Q: The target is the uncharacterized protein MG010 homolog from Mycoplasma pneumoniae.

Target sequence: MELRNTKLEQLFYIYHRNLKYRCPMQYLTKRGFNLQDLLSVGGGLAYLGEKQWLNLSLYNFNNQLVGFLSRKVGFEKKFLYLPINKPPSKSESFLGLKHLPTETNTIYLVEGDFDWLAFRKGGILNCLPLCGLTLSDKQMKFFQQSKIEKVVLCLDNDFAGKVAAANLERILKNAGFQVKVVQLKGKVKDWNELLLLYPKNWAKALRDHLAL

Starting minibinder: SEAEEFIEDNPDEYEAAMEFSEKHLTDEDIEELKELAKTDPKGEKLYDFQERIRDKHANSEAEKGAVQKLITVVILANDDN

Here is the predicted structure of the unmutated complex.
């Protein structure tokens, strides 16, 4: 375990330095982000299959690095968990968990990695991405052992996201949490798309859409 | 080993790394990289190694990627012996 963590920290450093000096800036700008948005959360850059891939880091419930979620740079929407040969346990971790404030009482749950970055860019740091549509039993136990009392579900504006929000609301209420469901309006599919509509006033737009 | 698992899961990535290594790196370079994987827990010298090799030998984005893949294989292959 400790040797694996050393290997992951070595890779983290290399990926982070790759991003700092070889950033695919056009791609980030097109998605509404700058380099600092990624650097502030230890973002990285990997090379796989002759392409660049943006990395965000997963942490277990002891805030130890366990792996990376990699997003392919370019037109094709594709994700991989790294290292490929021994990927992190999604059920025992969260992307970006290290960056969650320690005294979080209300948590915002979003669906994707870029939705999470959008929330952080808008000043909502008490946010985690599901990177999927469910909470595992172990993730739920982590919430129950924390100071979290309220969960705000901020999933995508599509059928799968709405069904998942309804299921999660039921499960979280049964577990004793206060739950609020926030639904994006109109044809905006996710919070990253909303960011692109309000790039200059994102913090205000985000707060308005969360009714804060 | 983790290197063997990486090879089985990623044959094209392994081939690119090995081709680059065979073409451009000496046995001394490979031994340096293996030693750094054991003695550079933060990855600072590993990154410096990557950039030195990229600057010296890599002429394309594919070759720059191959250097990182080689370093990844060596890091993952590292064990406590």
């Amino acid at each position: 375990m400790e040797l694996r963590n050393t290997k992951l920290e070595q890779l983290f450093y290399i990926y982070h330095r790759n991003l700092k000096y070889r950033c695919p800036m056009q791609y980030l700008t097109k998605r509404g982000f700058n380099l600092q948005d990624l650097l502030s959360v230890g973002g990285g850059l990997a090379y796989l299959g002759e392409k660049q891939w943006l990395n965000l880091s997963l942490y277990n419930f002891n805030n130890q690095l366990v792996g990376f979620l990699s997003r392919k740079v370019g037109f094709e929407k594709k994700f991989l968990y790294l290292p490929i040969n021994k990927p992190p346990s999604k059920s025992e971790s969260f992307l970006g968990l290290k960056h969650l404030p320690t005294e979080t009482n209300t948590i915002y749950l979003v669906e994707g990695d870029f939705d999470w970055l959008a929330f952080r860019k808008g000043g909502i740091l008490n946010c985690l991405p599901l990177c999927g549509l469910t909470l595992s039993d172990k993730q739920m136990k982590f919430f129950q052992q924390s100071k979290i009392e309220k969960v705000v579900l901020c999933l995508d504006n599509d059928f799968a996201g709405k069904v998942a929000a309804a299921n999660l609301e039921r499960i979280l209420k049964n577990a004793g949490f206060q739950v609020k469901v926030v639904q994006l309006k109109g044809k905006v599919k996710d919070w990253n798309e909303l960011l692109l509509l309000y790039p200059k006033n994102w913090a205000k737009a985000l707060r308005d859409h969360l009714a804060l | 080993s983790e290197a063997e698992e990486f090879i089985e899961d990623n044959p094209d990535e392994y081939e690119a790394a090995m081709e680059f290594s065979e073409k451009h790196l000496t046995d001394e370079d490979i031994e340096e990289l293996k030693e750094l994987a054991k003695t550079d827990p933060k990855g600072e010298k590993l990154y410096d190694f990557q950039e030195r090799i990229r600057d010296k030998h890599a002429n394309s984005e594919a070759e720059k990627g191959a250097v990182q893949k080689l370093i990844t294989v060596v890091i993952l292959a590292n064990d406590d012996n």

All structures and outcomes here are computed predictions rather than measurements, and real binding may differ.

Do the binder mutations E13M and D40W weaken binding?

A: Yes, predicted binding is far weaker. Binder E13 originally rests against target L48 and hydrogen-bonds to the G49 backbone, while binder loop residue D40 bonds to target Q10 through its backbone. The mutant cannot be placed reliably, so its contacts are unknown. The starting sequence remains the working design.

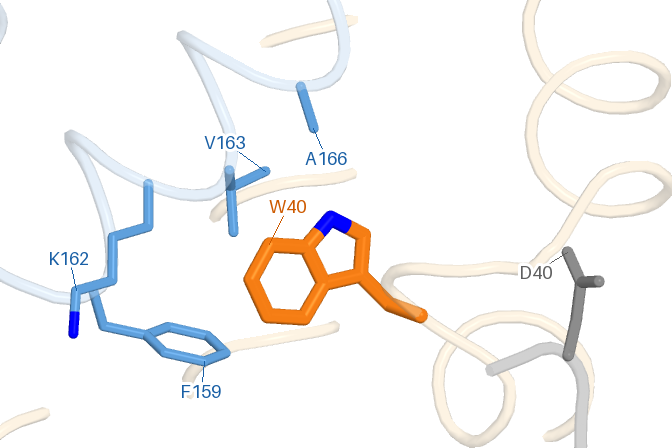
D40W near target F159, K162 and V163, with the old binder overlaid on the new pose, the old side chain gray, the new one orange and target residues blue. Each close-up shows one of several predicted models, with close polar atoms joined by dashes; only those that persist from model to model count as bonds in the text.

Q: Is the Q50I, E61Y variant a stronger binder?

A: No, it is predicted to be weaker. In binder helix 4, I50 trades a hydrogen bond with target N18 for nonpolar contact with I14. In helix 5, position 61 goes from grazing target Y47 to lying against Y47, E50 and Q52. Packing on target Y13 and A46 is lost elsewhere, which may offset those gains.

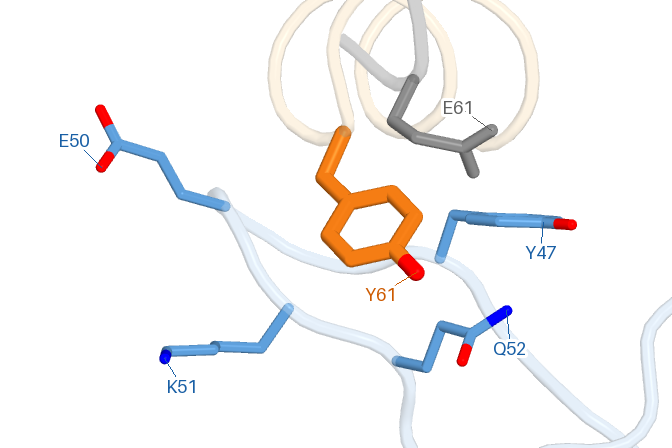
E61Y beside target Y47, E50 and Q52.

Q: Is the E13I, Y47E, Q50V variant stronger or weaker than the working design?

A: Much weaker, by prediction, with no dependable pose. The mutations remove the side chains that hydrogen-bond to target G49 and N18, along with the binder ring covering target Y13, I14 and R17. Their separate costs are unknown.

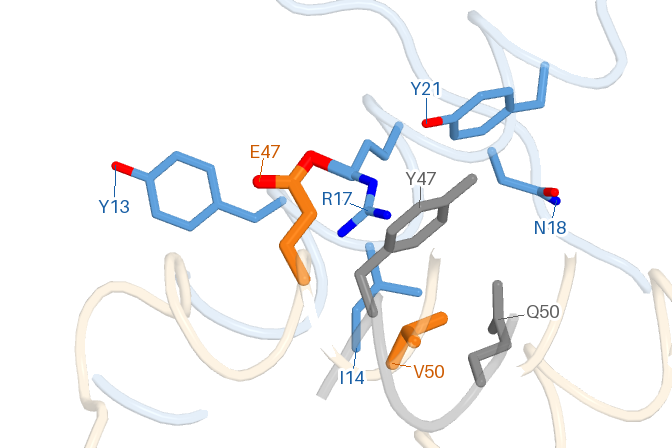
Y47E and Q50V with target Y13, I14, R17 and N18.

Q: Do E44V and A77W weaken binding?

A: Yes, slightly, in the prediction. Binder V44 leans on target Y13 as the glutamate does. Binder A77 only skims target K7, and the larger tryptophan finds no lasting partner. These contacts do not explain the small decline.

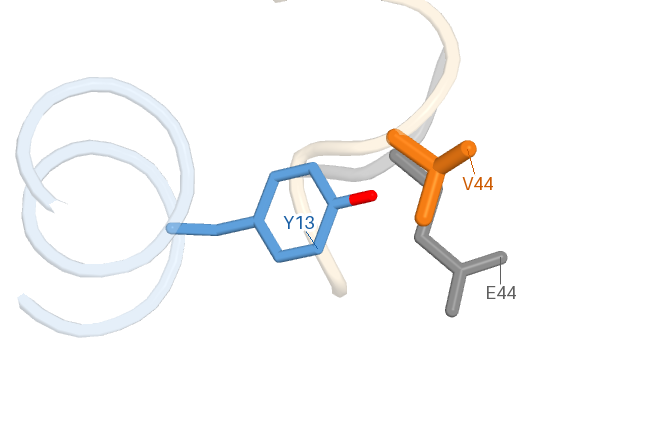
E44V next to target Y13.

Q: Is the Y47E, K64E variant a stronger binder?

A: No, it is expected to be far weaker. Binder E47 forms a salt bridge with target R17, and binder E64 replaces a like-charge encounter with target R22 by another bridge. However, position 47 lets go of target I14, and binder I75 and L76 lose their packing on target L11 and P83. Charge pairing seems a poor substitute for that nonpolar contact.

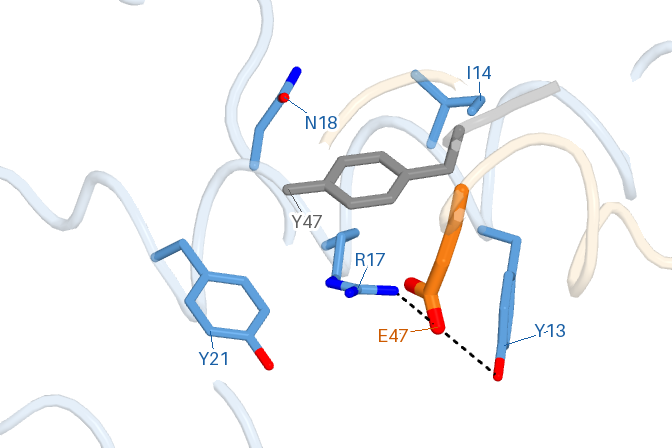
Y47E among target Y13, I14 and R17.

Q: Is the E44F, L76W variant stronger or weaker than the working design?

A: Far weaker, as modelled, and its position is uncertain. Beforehand, binder E44 touches target Y13, while binder L76 sits against target P83 and bonds to K7 through its backbone. Tryptophan may be too bulky there, but this design cannot separate the mutations.

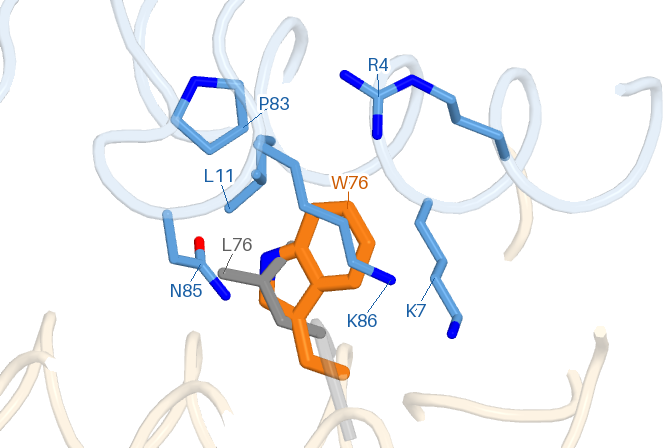
L76W with target K7, L11 and P83.

Q: Do K64Y and D80N weaken binding?

A: No, they are predicted to strengthen it, and both enter the working design. Binder K64 holds a positive charge near target R22, whereas tyrosine offers the arginine a neutral ring to lie against. Target R22 also switches its salt bridge from binder E51 to E61. Near the binder's end, N80 turns a faint contact with target L3 into packing. Relief of repulsion plausibly helps, though either mutation could contribute.

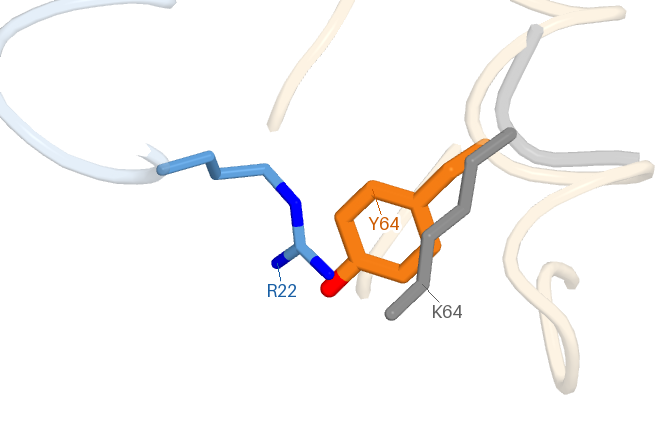
K64Y beside target R22.

Q: Is the E61I, Y64P variant a stronger binder?

A: No, its computed binding is far weaker, with no trustworthy placement. The mutations remove both the carboxylate and the ring that meet target R22. Proline, lacking a backbone hydrogen-bond donor, may also distort binder helix 5.

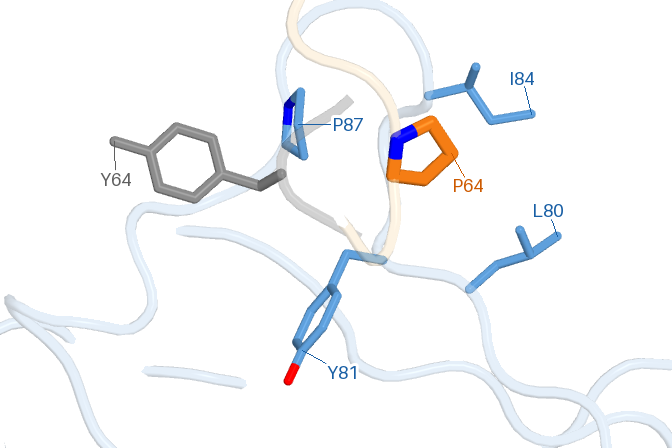
Y64P near target L80, Y81, I84 and P87, with the old binder overlaid on the new pose.

Q: Is the E44H, G65I, N78M variant stronger or weaker than the working design?

A: Much weaker in the prediction. Binder H44 still meets target Y13, and binder M78 keeps the backbone bond to target K7. Binder I65 presses on target Y47, which glycine hardly reaches. Elsewhere, binder Q50 and R54 lose their hydrogen bonds to target N18, and binder E13 leaves target L48. Added bulk may shift the helices.

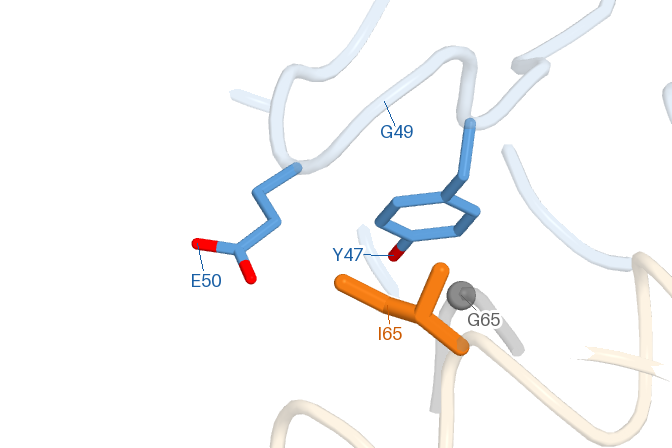
G65I with target Y47, G49 and E50.

Q: Do N10V and Q50L weaken binding?

A: No, predicted binding looks unaffected, and neither is kept. Binder loop residue V10 makes fuller contact with target I84 than asparagine does, while binder L50 gives up the hydrogen bond to target N18. That bond may be dispensable, or the new packing may compensate.

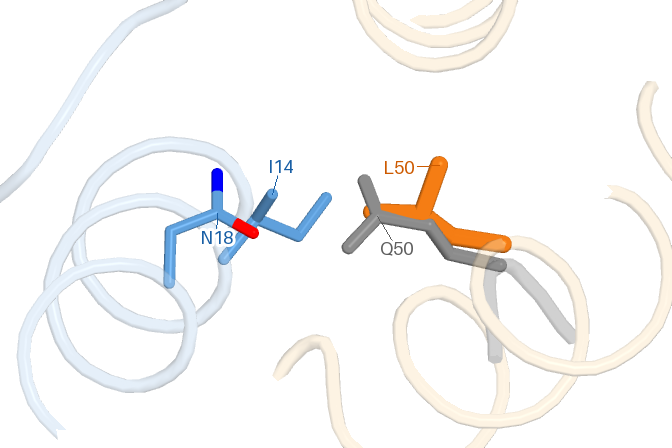
Q50L beside target I14 and N18.

Q: Is the A37V, K42N, Y47F variant a stronger binder?

A: No, it is modelled as weaker. Binder V37 retains the backbone bond to target Q10, and position 42 stays peripheral. Binder F47 keeps the tyrosine's partners and adds target Y21. However, binder E61 loses its bridge to target R22, and binder N80 its packing on target L3. No single mutation can be blamed.

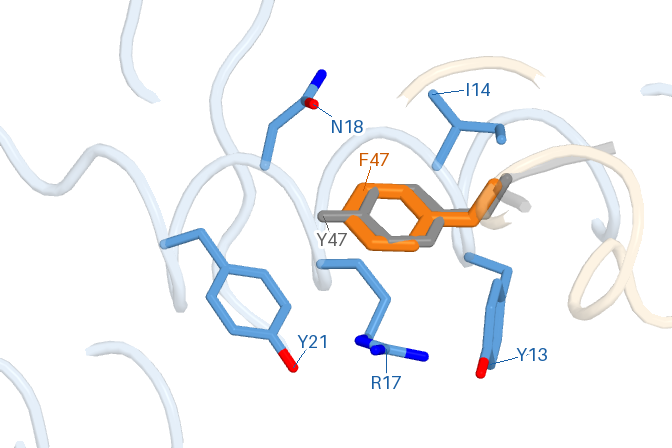
Y47F among target Y13, I14, R17 and Y21.

Q: Is the E13Y, K42Y, I75Y variant stronger or weaker than the working design?

A: Far weaker, by prediction, and no reliable arrangement emerges. In the working design, binder E13 meets target L48 and G49, binder K42 lies at the rim, and binder I75 fits against target K7 and L11. Tyrosine might crowd that last site, though this is untested alone.

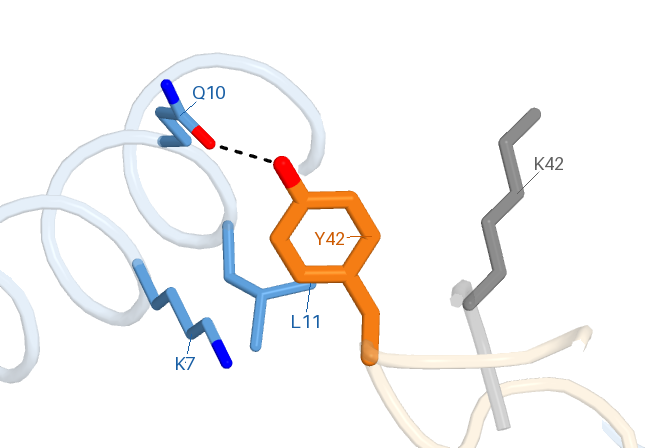
K42Y near target K7, Q10 and L11, with the old binder overlaid on the new pose.

Q: Do Y47F, F49W and T72V weaken binding?

A: No, they slightly strengthen predicted binding, and all three join the working design. Binder F47 again adds target Y21. Binder V72 replaces threonine's hydroxyl with a methyl and touches target Y15 as well as L11, which probably suits this nonpolar patch. Neither residue at binder position 49 holds a target contact. Since Y47F also appears in a less favored design, its own value is unclear.

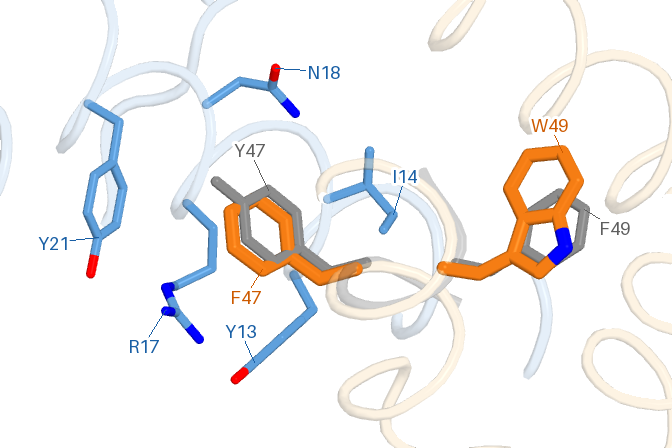
Y47F and F49W with target Y13, I14, R17 and Y21.

Q: Is the E44Y, F47I variant a stronger binder?

A: No, it is predicted to be much weaker, and it docks differently. Both positions leave the target helix carrying Y13: binder Y44 moves to target F79 and the region around G112, and binder I47 to target L69, F79, L80 and Y81. As with Y47E, this suggests that a ring at position 47 helps anchor the binder.

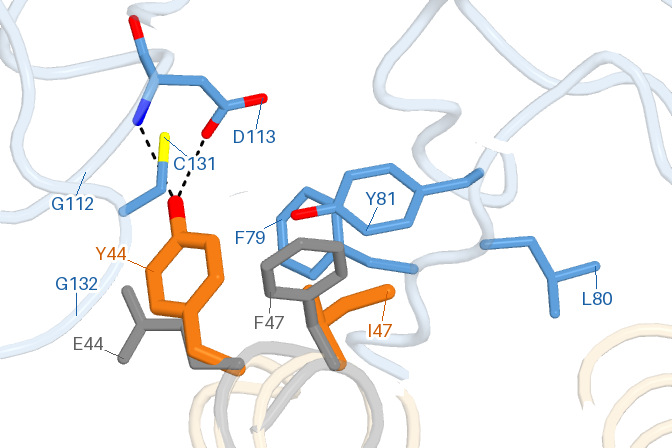
F47I and E44Y near target F79, Y81, G112 and D113, with the old binder overlaid on the new pose.

Q: Is the E44W, R54V, Q68N variant stronger or weaker than the working design?

A: Far weaker as computed, again in another pose. Binder Q68 normally nestles against target Y15, A46 and Y47 and bonds to the L45 and Y47 backbones. Asparagine may be too short for this, and it bonds to target Y81 and I84 instead. Binder V54 loses the bond to target N18, and binder W44 moves from target Y13 to around E111, so the cause may be shared.

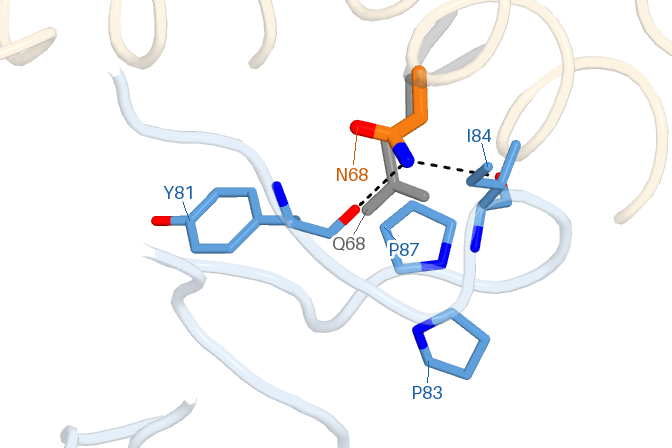
Q68N near target Y81, I84 and P87, with the old binder overlaid on the new pose.

Q: Do D9S and R54Q weaken binding?

A: No, expected binding is about the same, and the working design stands. Binder position 9 only brushes target I84 and N85 either way. Binder Q54 drops arginine's hydrogen bond to target N18, again suggesting that one such bond can be spared.

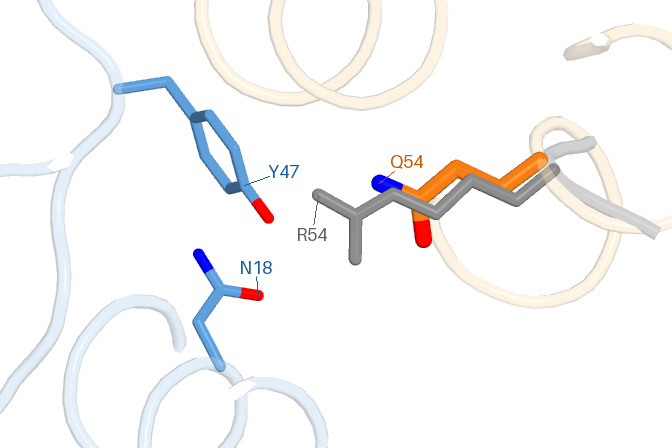
R54Q with target N18 and Y47.

Q: Is the E2W, E61W variant a stronger binder?

A: No, it is far weaker in the prediction. The glutamates' salt bridges to target K7 and R22 disappear. Binder W2 instead lies on target L69, F79 and Y81, and binder W61 on target Y47, E50 and Q52. Binder E13 and E44 also lose their usual contacts, so the new packing seems to come at the established interface's expense.

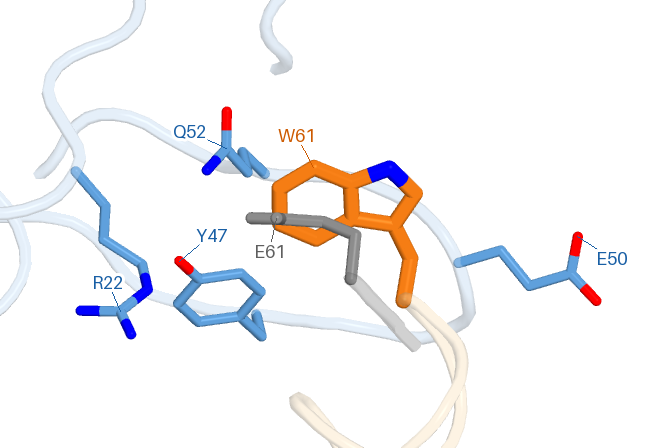
E61W beside target R22, Y47, E50 and Q52.

Q: Is the F6Y, K69F variant stronger or weaker than the working design?

A: Stronger, as predicted, and both mutations are kept. In binder helix 1, F6 scarcely reaches target N85, whereas tyrosine settles on target L48 and P83. In helix 5, F69 trades lysine's contacts with target Y47 and G49 for packing on L48. Binder E2 also gains a salt bridge with target R4. Covering the leucine with two rings may explain the gain, though neither mutation is isolated.

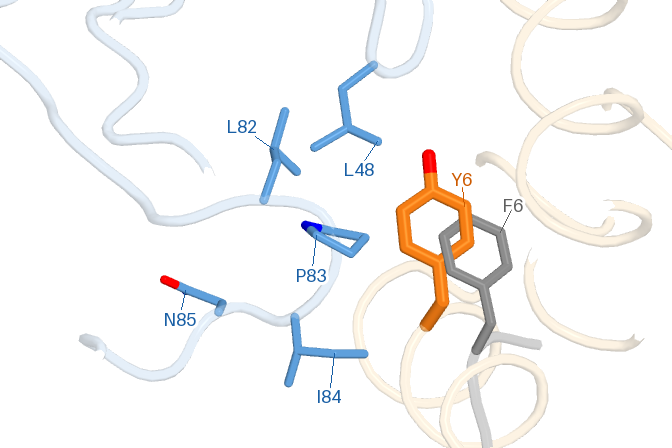
F6Y with target L48, P83 and N85.

Q: Which design is best overall?

A: The one carrying F6Y, Y47F, F49W, K64Y, K69F, T72V and D80N. It is predicted to bind far better than the start, with a confidently modelled interface.

Final sequence: SEAEEYIEDNPDEYEAAMEFSEKHLTDEDIEELKELAKTDPKGEKLFDWQERIRDKHANSEAEYGAVQFLIVVVILANDNN

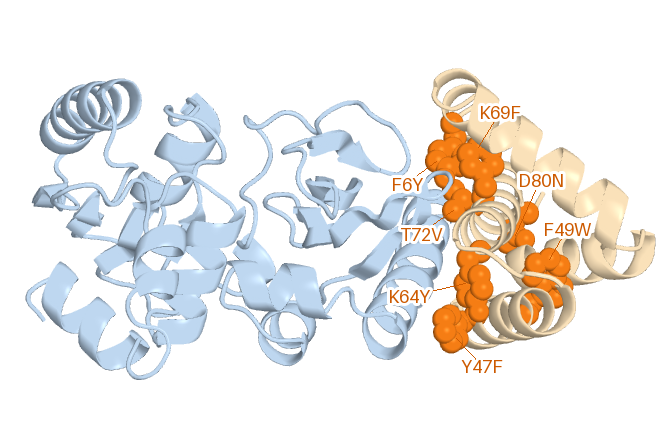
The final complex, with the target pale blue, the binder pale orange and side chains that differ from the start as orange spheres.

Q: What does this target want from a binder?

A: The predictions favor an interface carried by binder helices 4 and 5, although individual roles are inferred from combined mutations. They favor an aromatic ring at binder 47 against target Y13, I14 and R17, and glutamine at binder 68 reaching the target Y47 backbone. Aliphatic side chains at binder 72, 75 and 76 suit target L11 and P83.

Around that core, they favor tyrosine at binder 64 and glutamate at 61 beside target R22, and rings at binder 6 and 69 over target L48. Glutamates at binder 2 and 13 are worth retaining, while a single hydrogen bond from binder 50 or 54 to target N18 appears optional.

They disfavor designs that remove the ring at binder 47, shorten 68, put proline in helix 5, or add bulk at 65, 75 or 76. Designs with aromatic residues at binder 44 or 61 also fare poorly. New salt bridges and larger side chains seem to help only when the existing core packing survives.